The target is dihydrofolate reductase from an unclassified Halonotius.

Target sequence: MVGNNTENAADGPERGEDSATDDSGNDDPPIALIAAVAANGVIGRDGKMPWHIPEDLKRFKSQTMGNPVIMGRRTYESIAARIDGPLPDRHNIVLSRQSPDLHAGVVVVDSIDAAVAEAEAVCELDNNADRIFVIGGATVYEAFLDRADELVLTELDDAYDGDTVFPEYDDSEWVEATRDDRDEFAFVTYRRR

Starting binder: MKYFYDDPELDKKLRKELKKRVRNMKANGDDFEEAEYYAYMAYGDYFDNVYDEFEEYYKKISR

In silico complex, binder last:
Amino acid sequence: MVGNNTENAADGPERGEDSATDDSGNDDPPIALIAAVAANGVIGRDGKMPWHIPEDLKRFKSQTMGNPVIMGRRTYESIAARIDGPLPDRHNIVLSRQSPDLHAGVVVVDSIDAAVAEAEAVCELDNNADRIFVIGGATVYEAFLDRADELVLTELDDAYDGDTVFPEYDDSEWVEATRDDRDEFAFVTYRRR
Amino acid sequence: MKYFYDDPELDKKLRKELKKRVRNMKANGDDFEEAEYYAYMAYGDYFDNVYDEFEEYYKKISR
């Protein structure tokens, strides 16, 4: 099964920001889960997104560019089968227990701790990398939720039929940091309290 | 962005690779919206520059 294409770009020209100064006390780069989520929580159906929002995909690239991106093996294989390699201009980290031999430049790790350590090392060595993105699929989102500092979501107004959902998160643990309302969806960033 | 629109060598390279990627997408059974999804995920705004060529080539490939 393909991991869900849960990539969402935040095109937020900005962050309404300011009370958000709370993340400056941490030397570690923030971990952000980035996803498009239907009103009913669906992120995928049969390994695909059931919606088509090019603006969101452009935002996905603009948000993740230059940064480490952590994904499951099925998500990686779906991408690589189409574009003949890893996502360009991102540091691709693939979570897999089997240590597959993937395209040049892709780092395979076998644990969440190893994925985070690799992503942090990228951010230490590359001044352009200041955030760690988790891009799916559903089991990978669920695995990283407890570690996440940010949820970078595209929240669709409509519900969709689907077999894969974004993990439930406790609204009391998250505060809305920015919101950019569009027609039929919104780009929303949540930060952990 | 470092791959911006005034880099003719990068543009030429990406246009050359485009045909291979369209073949891959179609071989995987992608309809056009699915093919667009992977193109935008990989290339973002740059894909707008090659959209017509991408679509034209997608239509030419038999299934």
């Amino acid at each position: 099964m393909v991991g869900n294409n849960t990539e969402n770009a935040a095109d937020g020209p900005e962050r309404g920001e300011d009370s958000a100064t709370d993340d400056s006390g941490n030397d570690d780069p923030p971990i952000a889960l980035i996803a498009a989520v239907a009103a009913n929580g669906v992120i995928g159906r049969d390994g695909k997104m059931p919606w088509h929002i090019p603006e969101d995909l452009k935002r996905f690239k603009s948000q993740t560019m230059g940064n480490p991106v952590i994904m499951g093996r099925r998500t990686y294989e779906s991408i690589a089968a189409r574009i003949d390699g890893p996502l360009p201009d991102r540091h691709n980290i693939v979570l897999s227990r089997q240590s597959p031999d993937l395209h040049a430049g892709v780092v395979v790790v076998d644990s969440i701790d190893a994925a985070v350590a690799e992503a942090e090392a990228v951010c230490e060595l590359d001044n352009n990398a200041d955030r760690i993105f988790v891009i799916g699929g559903a089991t990978v989102y669920e695995a990283f939720l407890d570690r996440a500092d940010e949820l970078v979501l595209t929240e669709l107004d409509d519900a969709y039929d689907g077999d894969t959902v974004f993990p439930e998160y406790d609204d009391s643990e998250w505060v809305e940091a920015t919101r950019d309302d569009r027609d039929e969806f919104a780009f929303v960033t949540y930060r952990r309290r | 962005m470092k791959y911006f629109y005034d880099d003719p060598e990068l543009d030429k390279k990406l246009r050359k690779e485009l045909k291979k990627r369209v073949r891959n997408m179609k071989a995987n059974g992608d309809d056009f919206e699915e093919a667009e999804y992977y193109a935008y995920m990989a290339y973002g705004d740059y894909f707008d520059n090659v959209y017509d060529e991408f679509e034209e080539y997608y239509k030419k490939i038999s299934r």

Every structure and every effect on binding described here comes from a prediction model, not from a laboratory measurement.

What does E34P do to the starting binder, our first reference? E34, in the binder's second helix, lies against the target's K48 and forms a salt bridge with it. The replacement is predicted to impair binding, and the model cannot place the candidate with confidence. Proline removes the negative charge and lacks the backbone NH used in helical hydrogen bonding, so either could be responsible.

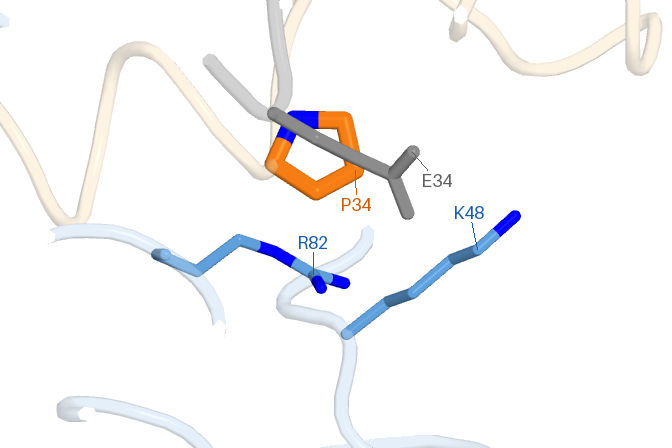
E34P near the target's K48 and R82, with the old side chain gray, the new one orange and target residues blue. These views use one predicted model apiece and draw its polar contacts as dashes; the discussion ignores those that don't recur across predictions.

How about E33L, one position earlier? The binder's E33 rests against the target's H52. This candidate is less likely to bind, by the model, and its position on the target is uncertain. Leucine may be a poor substitute for a flexible, polar side chain beside this histidine.

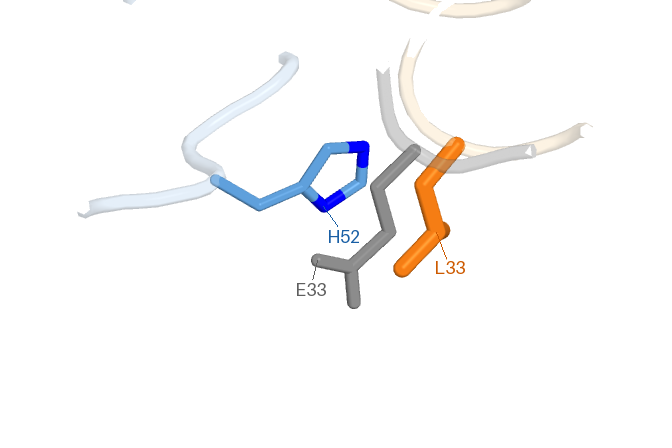
E33L beside the target's H52.

What happens with N28M? N28, at the end of the binder's first helix, touches the target's R82. The modelled interaction gets stronger, and this candidate becomes the reference. M28 keeps the R82 contact and also reaches A81, suggesting that a longer, nonpolar side chain covers more of this target helix.

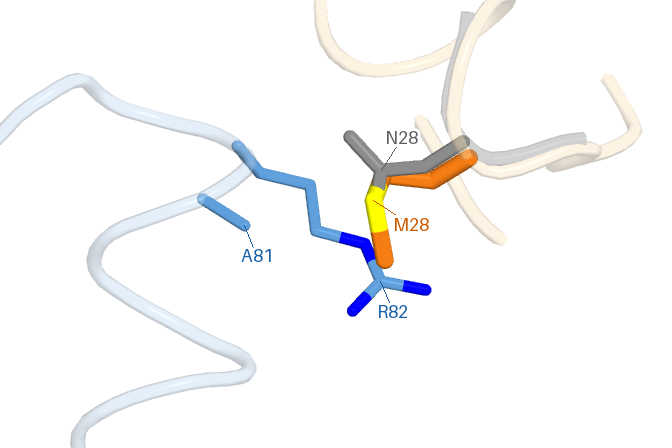
N28M with the target's A81 and R82.

What if K20N and N24E are made together in the first helix? K20 forms a salt bridge with the target's D84, while N24 lies against R82 and hydrogen bonds to its backbone. The pair is expected to reduce affinity, and no reliable binding arrangement emerges. N20 has no charge to offer D84, and glutamate cannot donate a hydrogen bond as asparagine can. Either loss might matter.

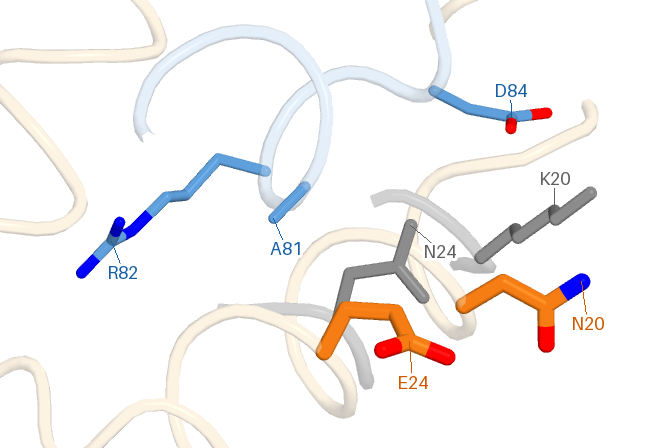
K20N and N24E near the target's A81, R82 and D84.

How does N24S fare when paired with F4Q? Besides N24's hold on the target's R82, this affects F4, a binder loop residue that only brushes the target's D89. The candidate comes out behind in the prediction. Q4 has no lasting contact, and S24 merely grazes A81 and R82, without the hydrogen bond. Serine may be too short, though F4Q could share the blame.

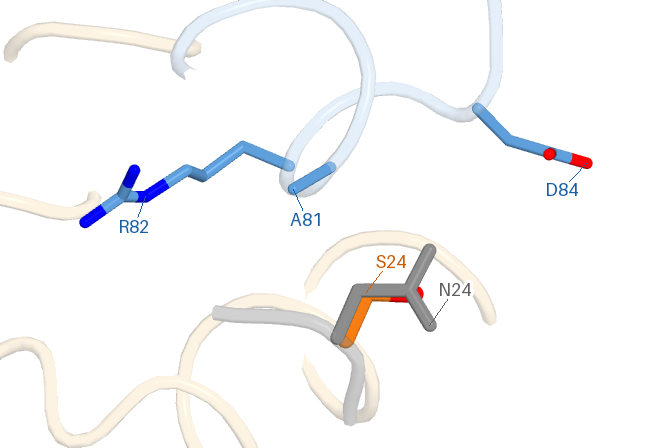
N24S with the target's A81, R82 and D84.

What is the effect of A42F? A42, in the binder's second helix, sits against the target's I83 and P88, and its backbone hydrogen bonds to R90. The modelled interaction gets much weaker, with no dependable placement of the binder. A phenyl ring probably cannot fit where alanine's methyl group lets the helix approach so closely.

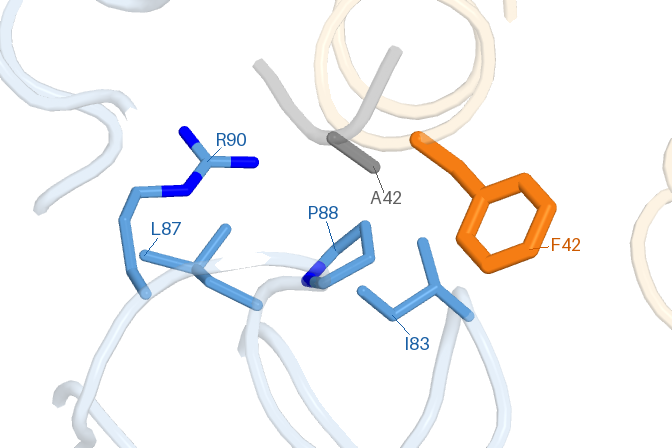
A42F among the target's I83, L87, P88 and R90.

What follows from E36D with M41N, in the same helix? E36 touches and hydrogen bonds to the target's H52. M41 nestles against F60, I79 and L87, with a backbone hydrogen bond to R90. This candidate is far less likely to bind, by the model, which finds no convincing complex. Aspartate may fall short of H52, and asparagine puts a polar amide against a hydrophobic patch, but the two effects cannot be separated.

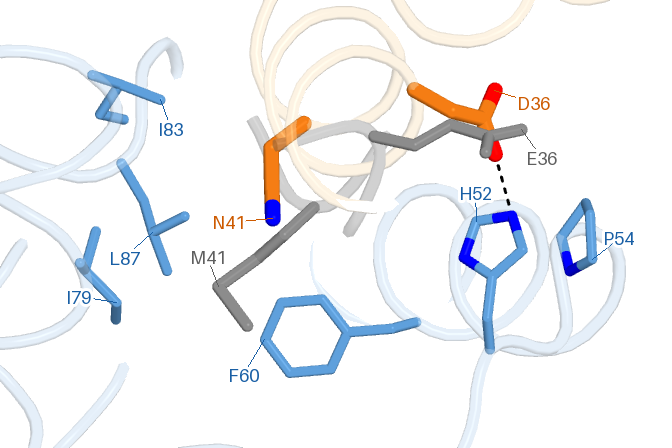
E36D and M41N with the target's H52, P54, F60, I79, I83 and L87.

What does M28S make of the methionine that spans the target's A81 and R82? It is predicted to impair binding. S28 still meets R82 but loses A81. Both asparagine and serine now trail methionine here, which supports the idea that reach and nonpolar surface count.

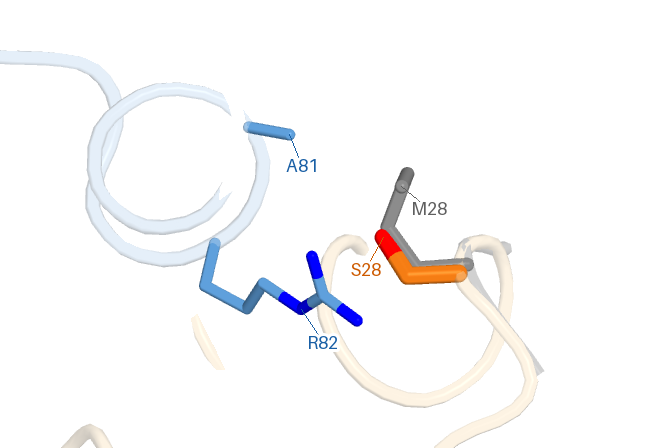
M28S beside the target's A81 and R82.

How does the binder respond to E34I plus D48N? E34 pairs with the target's K48, and D48, in the binder's third helix, forms a salt bridge with the target's K58. The candidate comes out far behind in the prediction, and its docking is unresolved. Neutralizing both lysines' partners is a plausible cause, although isoleucine is also less suited to a helix than glutamate.

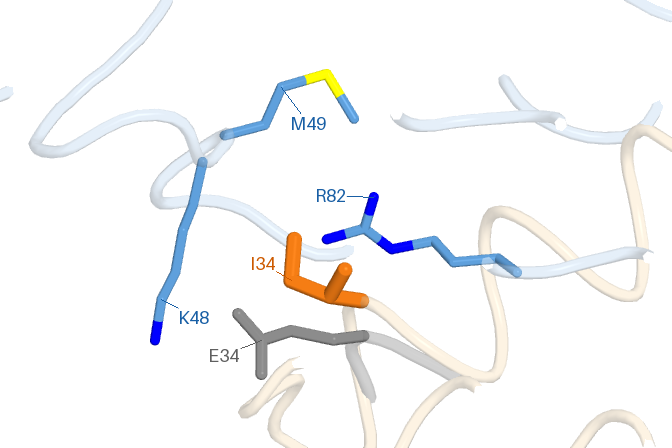
E34I near the target's K48, M49 and R82.

Where do R21L and Y37R lead? R21, in the first helix, leans on the target's I83 and hydrogen bonds to its backbone. Y37, in the second, lies against M49 and L57. Together the replacements are expected to enhance affinity, and both enter the reference. L21 keeps the I83 contact without the hydrogen bond, and R37 touches L57 but not M49. Leucine is a natural partner for isoleucine, but these contacts do not explain the gain or show which replacement supplies it.

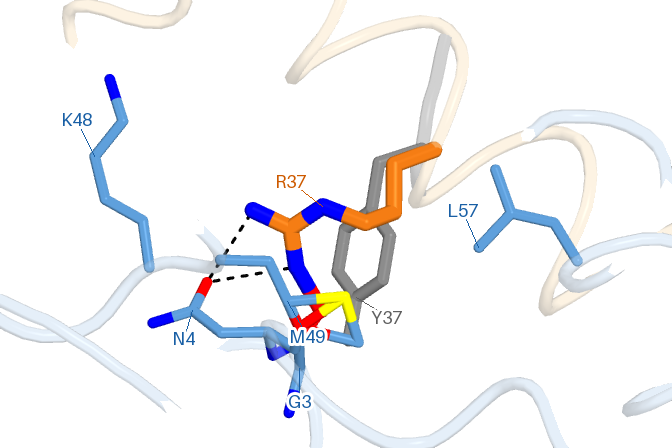
Y37R with the target's K48, M49 and L57, along with G3 and N4.

What about K2Y with E34R? K2, in the binder's opening loop, has no regular target partner. E34 still touches the target's K48, though without a salt bridge in this reference. The modelled interaction gets weaker. Y2 skims the target's M65, G66 and N128, while R34 stays against K48 and brings positive charge close to both K48 and R82. Repulsion is a likely contributor, but K2Y's share is unknown.

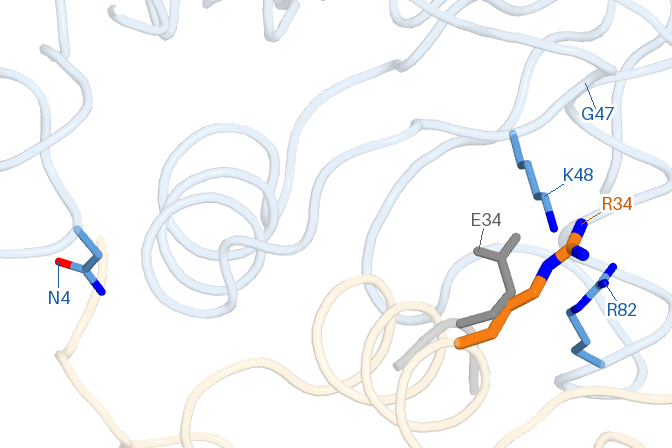
E34R near the target's K48 and R82, along with N4 and G47.

What comes of combining E33Q and A42W? E33 lies against the target's H52, while A42 touches P88 and hydrogen bonds through its backbone to R90. The combination is predicted to impair binding severely, leaving no trustworthy model of the complex. Tryptophan is the likelier culprit, given the earlier phenylalanine result at this position, though E33Q is not tested alone.

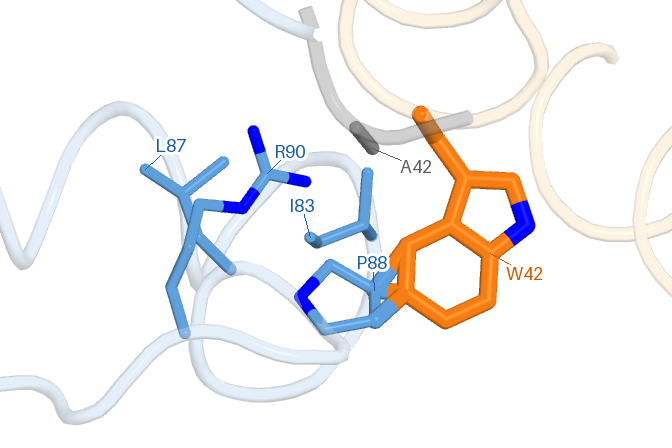
A42W among the target's I83, L87, P88 and R90.

How does E33K, a charge reversal, play out where glutamate meets the target's H52? The candidate comes out about level in the prediction, and the reference keeps E33. K33 touches H52 too. Alongside the leucine result, this suggests that a long side chain with a polar tip matters more than the sign of its charge.

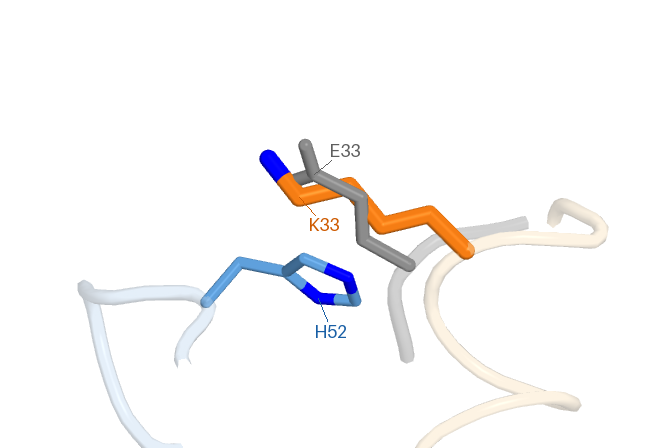
E33K beside the target's H52.

And D31R? D31 sits in the loop between the binder's first and second helices and makes no consistent target contact. The replacement is expected to reduce affinity. R31 finds no partner either, so direct contacts offer no explanation. Added positive charge near the target's K48, or a change in the loop's shape, is possible.

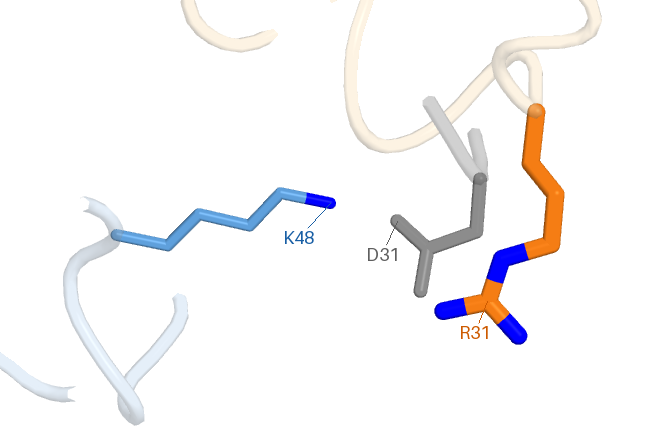
D31R with the target's K48.

What happens when Y3E accompanies A39M? Y3, in the opening loop, rests on the target's M65, while A39, in the second helix, has no persistent target contact. This candidate is more likely to bind, by the model, and becomes the reference. Neither new residue holds on to the target, but the binder's D45 gains a salt bridge with K58. The benefit may be indirect, through a shift in how the binder sits, and neither replacement can be credited alone.

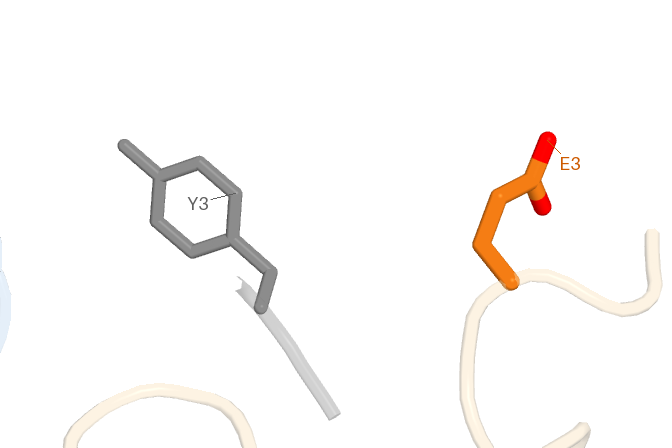
Y3E, with the old binder laid onto the new pose and no target residue close enough to be drawn.

That candidate is the best overall. It carries Y3E, R21L, N28M, Y37R and A39M, comes out far ahead of the starting binder in the prediction, and has a confidently modelled interface.

Final binder: MKEFYDDPELDKKLRKELKKLVRNMKAMGDDFEEAERYMYMAYGDYFDNVYDEFEEYYKKISR

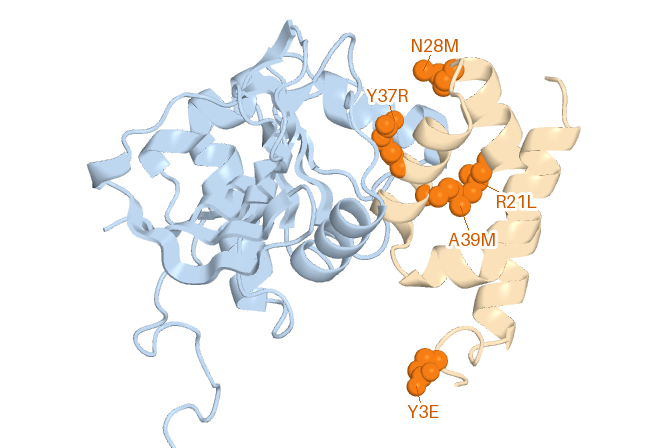
The whole final complex, with the target pale blue, the binder pale orange and side chains that differ from the start as orange spheres.

So what does this target want from a binder? The predictions favor a second helix that brings nonpolar surface close to it. The binder's M41 meets the target's F60, I79 and L87, and a small A42 fits against I83 and P88, with both backbones hydrogen bonding to R90. The binder's tyrosines, never replaced at these positions, extend the contact: Y38 on I79 and R82, Y40 on P54, L57 and K58, and Y43 on P88. In the final model, R37 lies against the target's M49 and L57 and hydrogen bonds to the backbones of M49 and W51.

Along the first helix, the favored design covers the target's A81 to I83 with nonpolar L21, M25 and M28, while N24 hydrogen bonds to the backbone of R82. Methionine's advantage at 28 is shown directly, whereas L21 arrives as part of a pair.

Around these contacts, the predictions favor complementary charges: the binder's K20 with the target's D84, D30 with R82, E34 near K48, and D45 and D48 with K58. Beside the target's H52, they favor keeping E36 and a long, polar side chain at 33, either glutamate or lysine.

The binder replacements they argue against are aromatic bulk at 42, short polar residues at 28, leucine at 33, proline at 34 and arginine at 31. With less certainty, because the evidence comes from paired replacements, they also discourage a polar residue at 41, a shorter one at 36, giving up N24, positive charge at 34, and stripping the charges from K20, E34 or D48.